The target is the flagellar protein FliS from a Syntrophomonadaceae bacterium: MSSQVTNCYRAILAQVNHLDSIYQPKSHLKELYIDLTELAYCLLEQNEEHAYLGIEQMYKSLEEVGKQVSLNRARQKEIDYILGEIKTHLEFLAMQLHTHPFSTRSTAFHVTSRNISGL

We start from this nanobody, numbered sequentially along the chain: QVQLVESGGGLVQAGGSLRLSCAASGITSSELVRGWYRQAPGKERELVAGISSDGSRTYYADSVKGRFTISRDNAKNTVYLQMNSLKPEDTAVYYCAALTIGPHIETYWGQGTQVTVSS

Every structure and outcome here is a computer prediction, and none has been measured.

Our first step is H104K, in the binder's CDR3, where the histidine only grazes the target's E56. The prediction comes out level, so we keep the starting design. Lysine is just as loosely attached to E56, although the backbone of binder I105 gains a hydrogen bond to FliS R105. A nearby opposite charge does not guarantee a salt bridge.

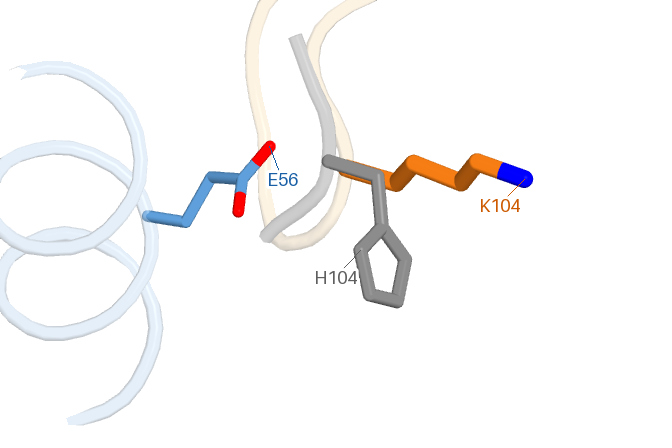
H104K beside target E56, with the old side chain gray, the new one orange and target residues blue. These views use one predicted model apiece and draw its polar contacts as dashes; some don't hold up in repeat predictions, and the text doesn't count them.

Next is R57T in CDR2. The arginine forms a salt bridge with FliS E85 and lies against its T88 and F92. The modelled interaction is essentially unchanged, and we leave the mutation aside. The pose shifts, and threonine keeps the packing without the bridge, which suggests that this charge pair is dispensable here.

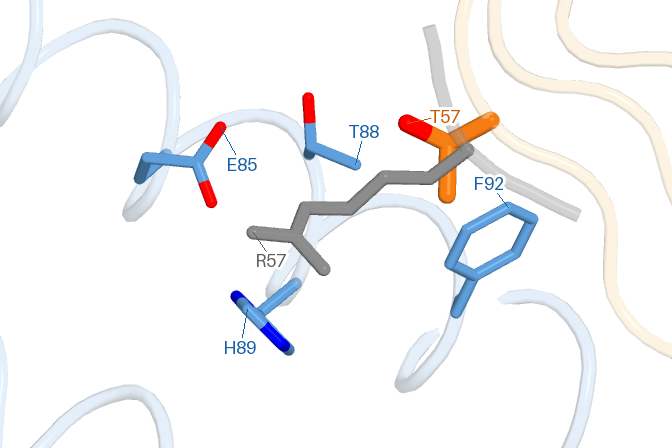
R57T with target E85, T88, H89 and F92.

T100K changes a CDR3 residue that has no stable contact with the target. It comes out ahead in the prediction and becomes the best design so far. Lysine makes no stable contact either, but binder V33 now reaches FliS F92, and binder P103 reaches FliS Y59. The effect may be indirect, through loop shape or overall charge.

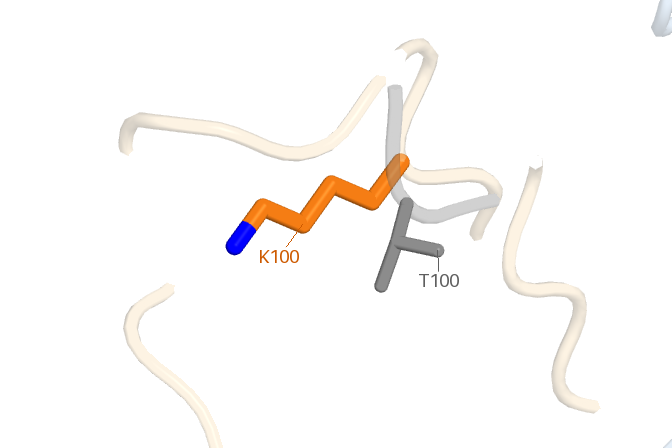
T100K, with no target residue near enough to draw.

On that background we try G102R/E106Y, both in CDR3. The glycine skims the target's E56 and Y59, and the glutamate has no lasting partner. The modelled interaction gets stronger, and we carry both forward. Arginine lies against FliS Y59 and forms a salt bridge with its E63, while tyrosine meets its T112. The pose shifts, giving up some packing, including the previous step's gains, but bringing in the framework: binder Y37 meets FliS T99, E44 meets FliS H100, and R45 hydrogen-bonds to the backbone of FliS H98. Added reach and a more positive loop plausibly suit this acidic patch, though we cannot divide the credit.

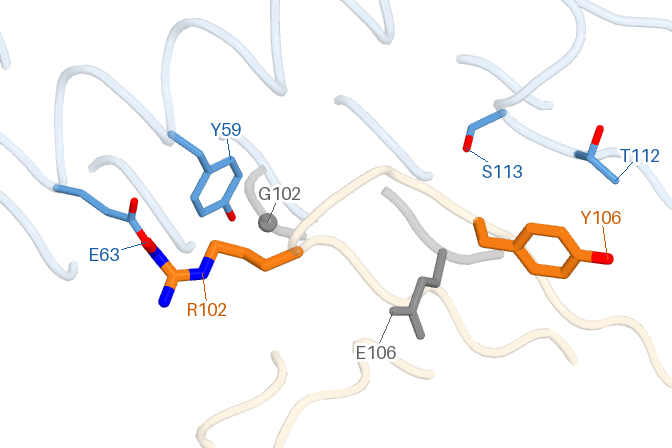
G102R/E106Y with target Y59, E63, T112 and S113.

In R34L/I101F, the CDR1 arginine barely reaches FliS M95, and the CDR3 isoleucine rests on FliS Y59. The prediction hardly moves, so neither is kept. Leucine remains peripheral, while phenylalanine adds the target's E91 and A94 in a shifted pose. There seems to be room for a ring, but more contact need not mean a better design.

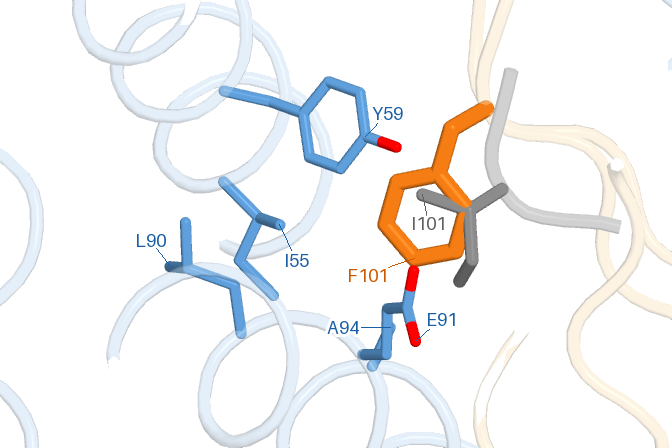
I101F with target I55, Y59, L90, E91 and A94.

Now consider S52T/H104G/T107S. The CDR2 serine lightly touches FliS T88, E91 and F92. In CDR3, the histidine now hydrogen-bonds to FliS E56, and the threonine to FliS H98. This variant falls far behind in the prediction. Locally little looks amiss: the new threonine packs on the target's F92, glycine bonds to E56 through its backbone, and serine keeps the H98 bond. But the pose moves, and binder E44 and R45 lose their hold on the target loop from H98 to S103, which may be the real cost.

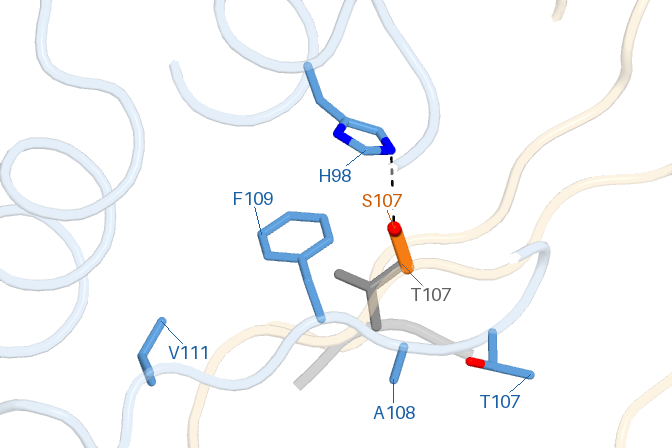
T107S with the target's H98, T107, A108, F109 and V111.

We return to the best design so far for S56R/Y106F/T107P. The CDR2 serine brushes FliS T88, the tyrosine sits on FliS T112, and the threonine bonds to FliS H98. The modelled interaction gets weaker. Arginine gains a salt bridge to the target's E85 and a bond to its Y81 backbone. However, phenylalanine slips from T112, proline cannot hydrogen-bond to H98, and binder R45 lets go of FliS S103. Those losses may outweigh the new bridge.

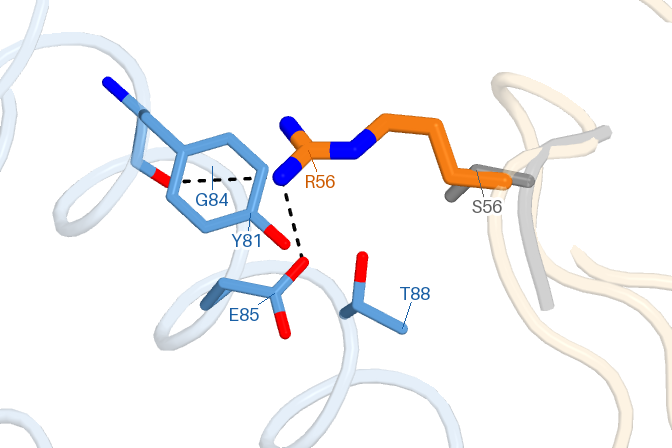
S56R with target Y81, G84, E85 and T88.

V33A/H104R/T107A alters a CDR1 valine lying against FliS E91 and M95, along with the CDR3 residues bonded to FliS E56 and H98. It comes out behind in the prediction. The smaller residue at 33 no longer reaches M95, both hydrogen bonds disappear, and the framework contacts through E44 and R45 go too. Any of these could contribute. Like lysine earlier, arginine at 104 finds no salt bridge with E56.

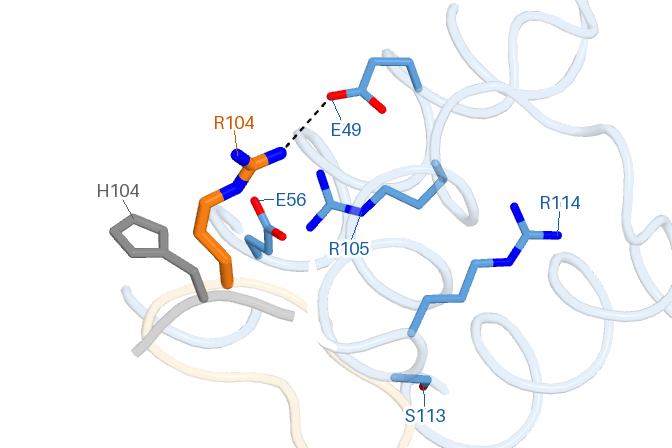
H104R with target E49, E56, R105, S113 and R114.

Then comes Y59R/R102Y. The binder's Y59, in CDR2, rests on FliS F92 and hydrogen-bonds to its Q96, while binder R102 pairs with FliS E63. We get a predicted tie, and the best design so far stands. The new arginine keeps F92 and bonds to the target's H89 instead, and the new tyrosine keeps the packing on the target's Y59 without the bridge. Binder R57 also gains a bond to FliS Y81, so gains and losses may cancel.

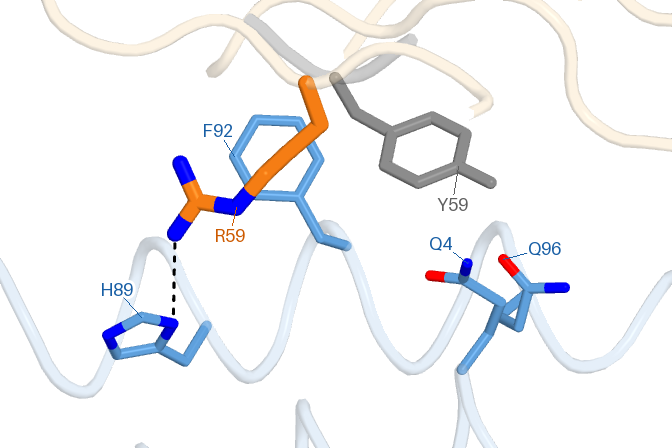
Y59R with target Q4, H89, F92 and Q96.

G50E/R57L replaces a CDR2 glycine just touching FliS F92 and M95, and the arginine bridged to FliS E85. The modelled interaction gets much weaker. No reliable pose emerges, so we have no contacts to read. Since position 57 tolerated threonine, suspicion falls on putting a charged side chain beside a hydrophobic patch, but the pair does not prove it.

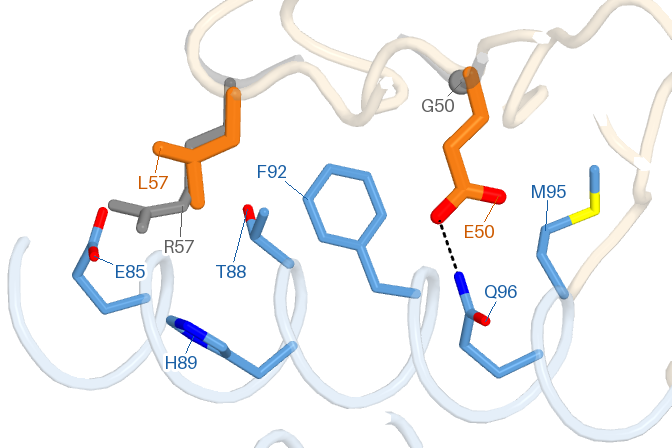
G50E/R57L with target E85, T88, H89, F92, M95 and Q96.

With R57Y/Y59N/T107N we change the binder's partners for FliS E85, Q96 and H98, respectively. The prediction puts it far behind. Asparagine at 107 preserves the H98 bond, but the E85 bridge and Q96 bond vanish, and binder Y37, E44 and R45 lose contacts with the target as the pose shifts. Earlier steps gave up that bridge or that bond without penalty, so the combined losses or the displacement seem likelier causes.

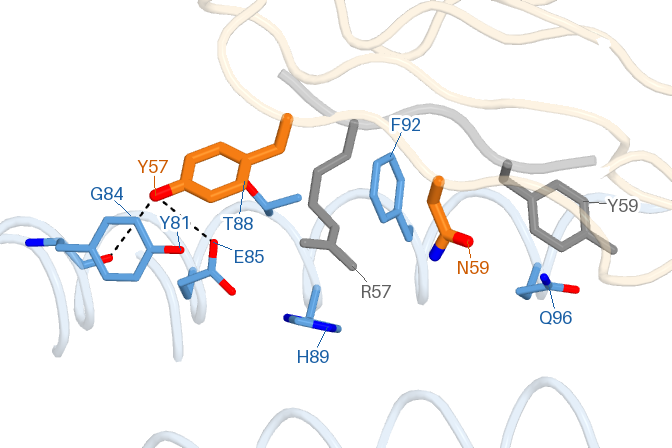
R57Y/Y59N with target Y81, G84, E85, T88, H89, F92 and Q96.

R57L/I105T pairs a change at the E85 bridge with one at a CDR3 isoleucine nestled against FliS Y52, I55 and E56. Here the modelled interaction weakens. Leucine keeps the packing on the target's T88 and F92. Threonine hydrogen-bonds to E56 but abandons Y52 and I55, and framework contacts are lost in the shifted pose. A polar group is probably a poor substitute on that hydrophobic surface. This variant does adopt a pose with leucine at 57, adding to our suspicion of G50E.

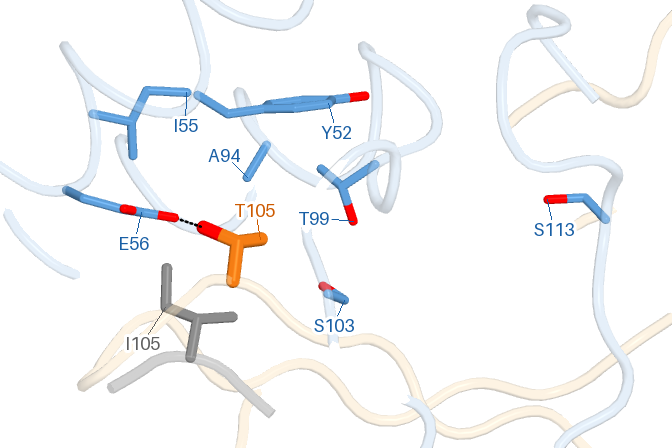
I105T with target Y52, I55, E56, A94, T99, S103 and S113.

S52A removes the hydroxyl from the serine at the edge of FliS T88, E91 and F92. The prediction is about the same, and we set it aside. Alanine touches those residues just as lightly, so the hydroxyl appears to contribute little.

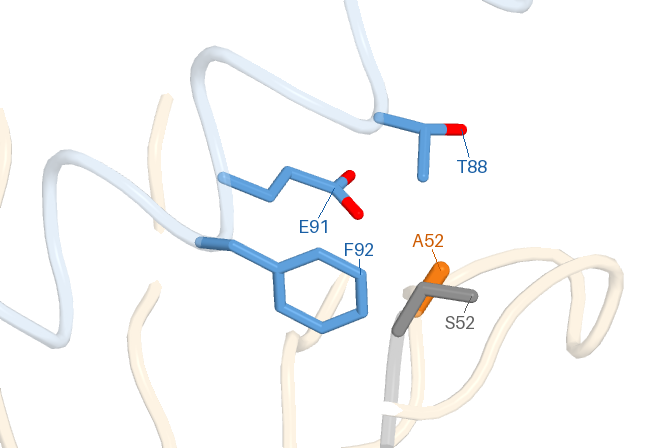
S52A with target T88, E91 and F92.

In G35P/Y59H/T107P, the CDR1 glycine barely meets FliS M95, the tyrosine contacts FliS F92 and Q96, and the threonine holds FliS H98. The result is a much weaker modelled interaction. Histidine preserves both partners and proline at 35 packs on M95, but position 107 loses contact altogether, and binder E44 and R45 lose their grip as the pose moves. Either proline could be distorting the backbone.

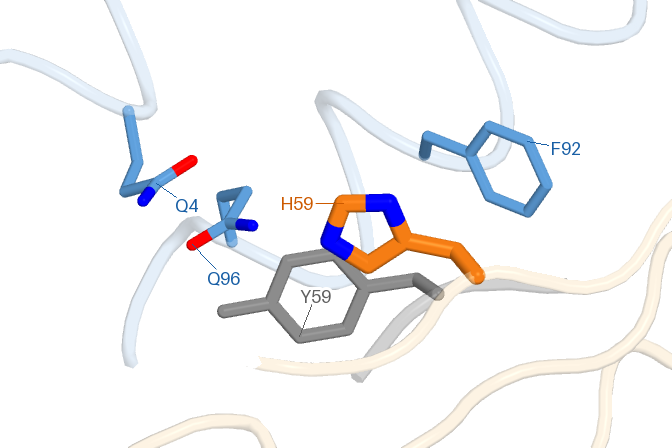
Y59H with target Q4, F92 and Q96.

G35N/R57F/Y59F changes that same glycine and strips the polar groups from the binder's partners for FliS E85 and Q96. It lands far behind in the prediction. The complex has no dependable pose, leaving the cause open. Both variants that replace G35 fare badly, hinting that there is little room there, though each carries other mutations.

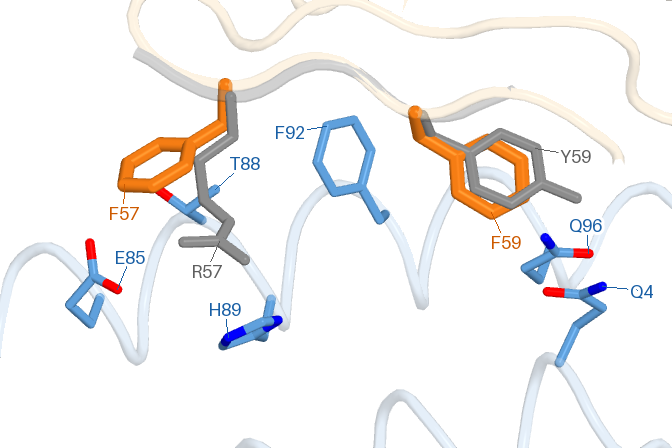
R57F/Y59F laid onto the earlier design's pose, with target Q4, E85, T88, H89, F92 and Q96.

We turn to V33I/L99T/Y106F. The valine contacts FliS E91 and M95, the CDR3 leucine covers FliS A94 and M95, and the tyrosine meets FliS T112. The modelled interaction weakens sharply. In a shifted pose, isoleucine keeps the valine's partners, but threonine barely reaches M95 and phenylalanine leaves T112. Losing hydrophobic cover over A94 and M95 is a plausible cause, although Y106F also appeared in an earlier variant that fell behind.

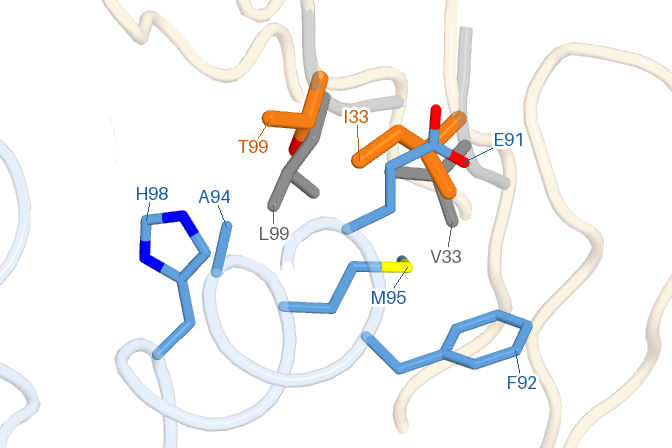
V33I/L99T with target E91, F92, A94, M95 and H98.

S52A/D54S/P103G changes residues with only glancing contacts: the CDR2 serine and aspartate near FliS T88, and the CDR3 proline near FliS E56. It comes out ahead in the prediction, and we keep all three. Alanine now packs on T88, while the other two remain peripheral. Elsewhere, binder V33 gains FliS F92, R57 packs on FliS E85, and I101 gains FliS L90. S52A alone made no difference, so the benefit probably needs D54S, P103G or both. Removing a negative charge or freeing the loop might let the neighbours settle closer.

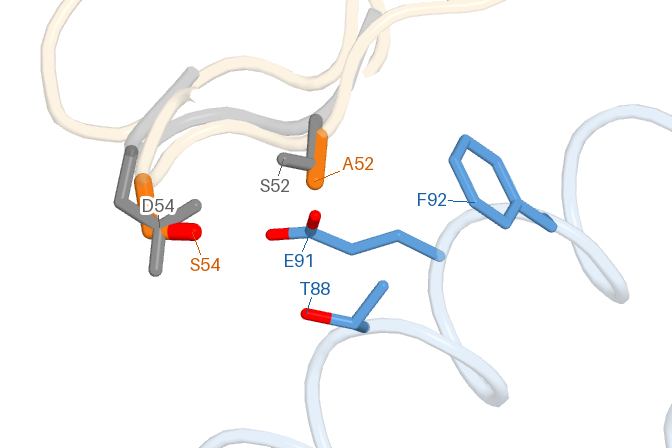
S52A/D54S with target T88, E91 and F92.

That gives us the best design overall, carrying S52A/D54S/T100K/G102R/P103G/E106Y. It is far ahead of the start in the prediction, with a confidently modelled interface: QVQLVESGGGLVQAGGSLRLSCAASGITSSELVRGWYRQAPGKERELVAGIASSGSRTYYADSVKGRFTISRDNAKNTVYLQMNSLKPEDTAVYYCAALKIRGHIYTYWGQGTQVTVSS

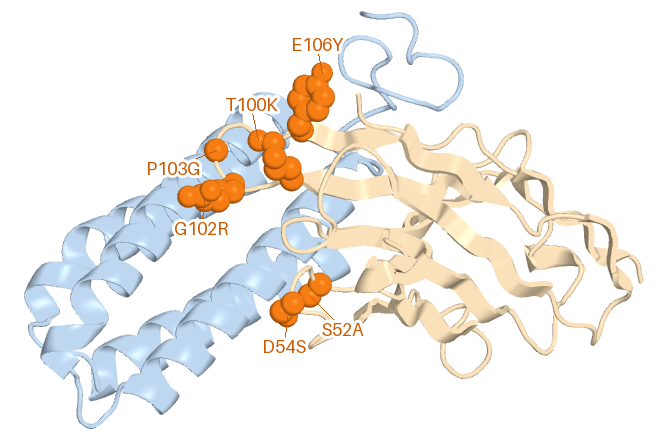
The final complex, with the target pale blue, the binder pale orange and the mutated side chains as orange spheres.

So what does FliS want from a binder? The predictions favor hydrophobic cover over its helical F92, A94 and M95, supplied by binder V33, Y37, L47, Y59 and L99, and a nonpolar side chain like I105 against its Y52 and I55. Around that core they favor hydrogen-bonding partners: binder S53 for FliS E91, H104 for E56, and T107 for H98. Binder R57 and R102 suit the target's E85 and E63, though neither salt bridge appears essential. The best design also has lysine at 100, tyrosine at 106, now against FliS F109, and small residues at 52, 54 and 103.

The predictions also favor keeping framework residues E44 and R45 against the target loop around H98 and H100, since many weaker variants lose that contact. They caution against replacing G35 or G50, putting proline at 107, and making 99 or 105 polar, with the reservation that each of those mutations was tried only in combination.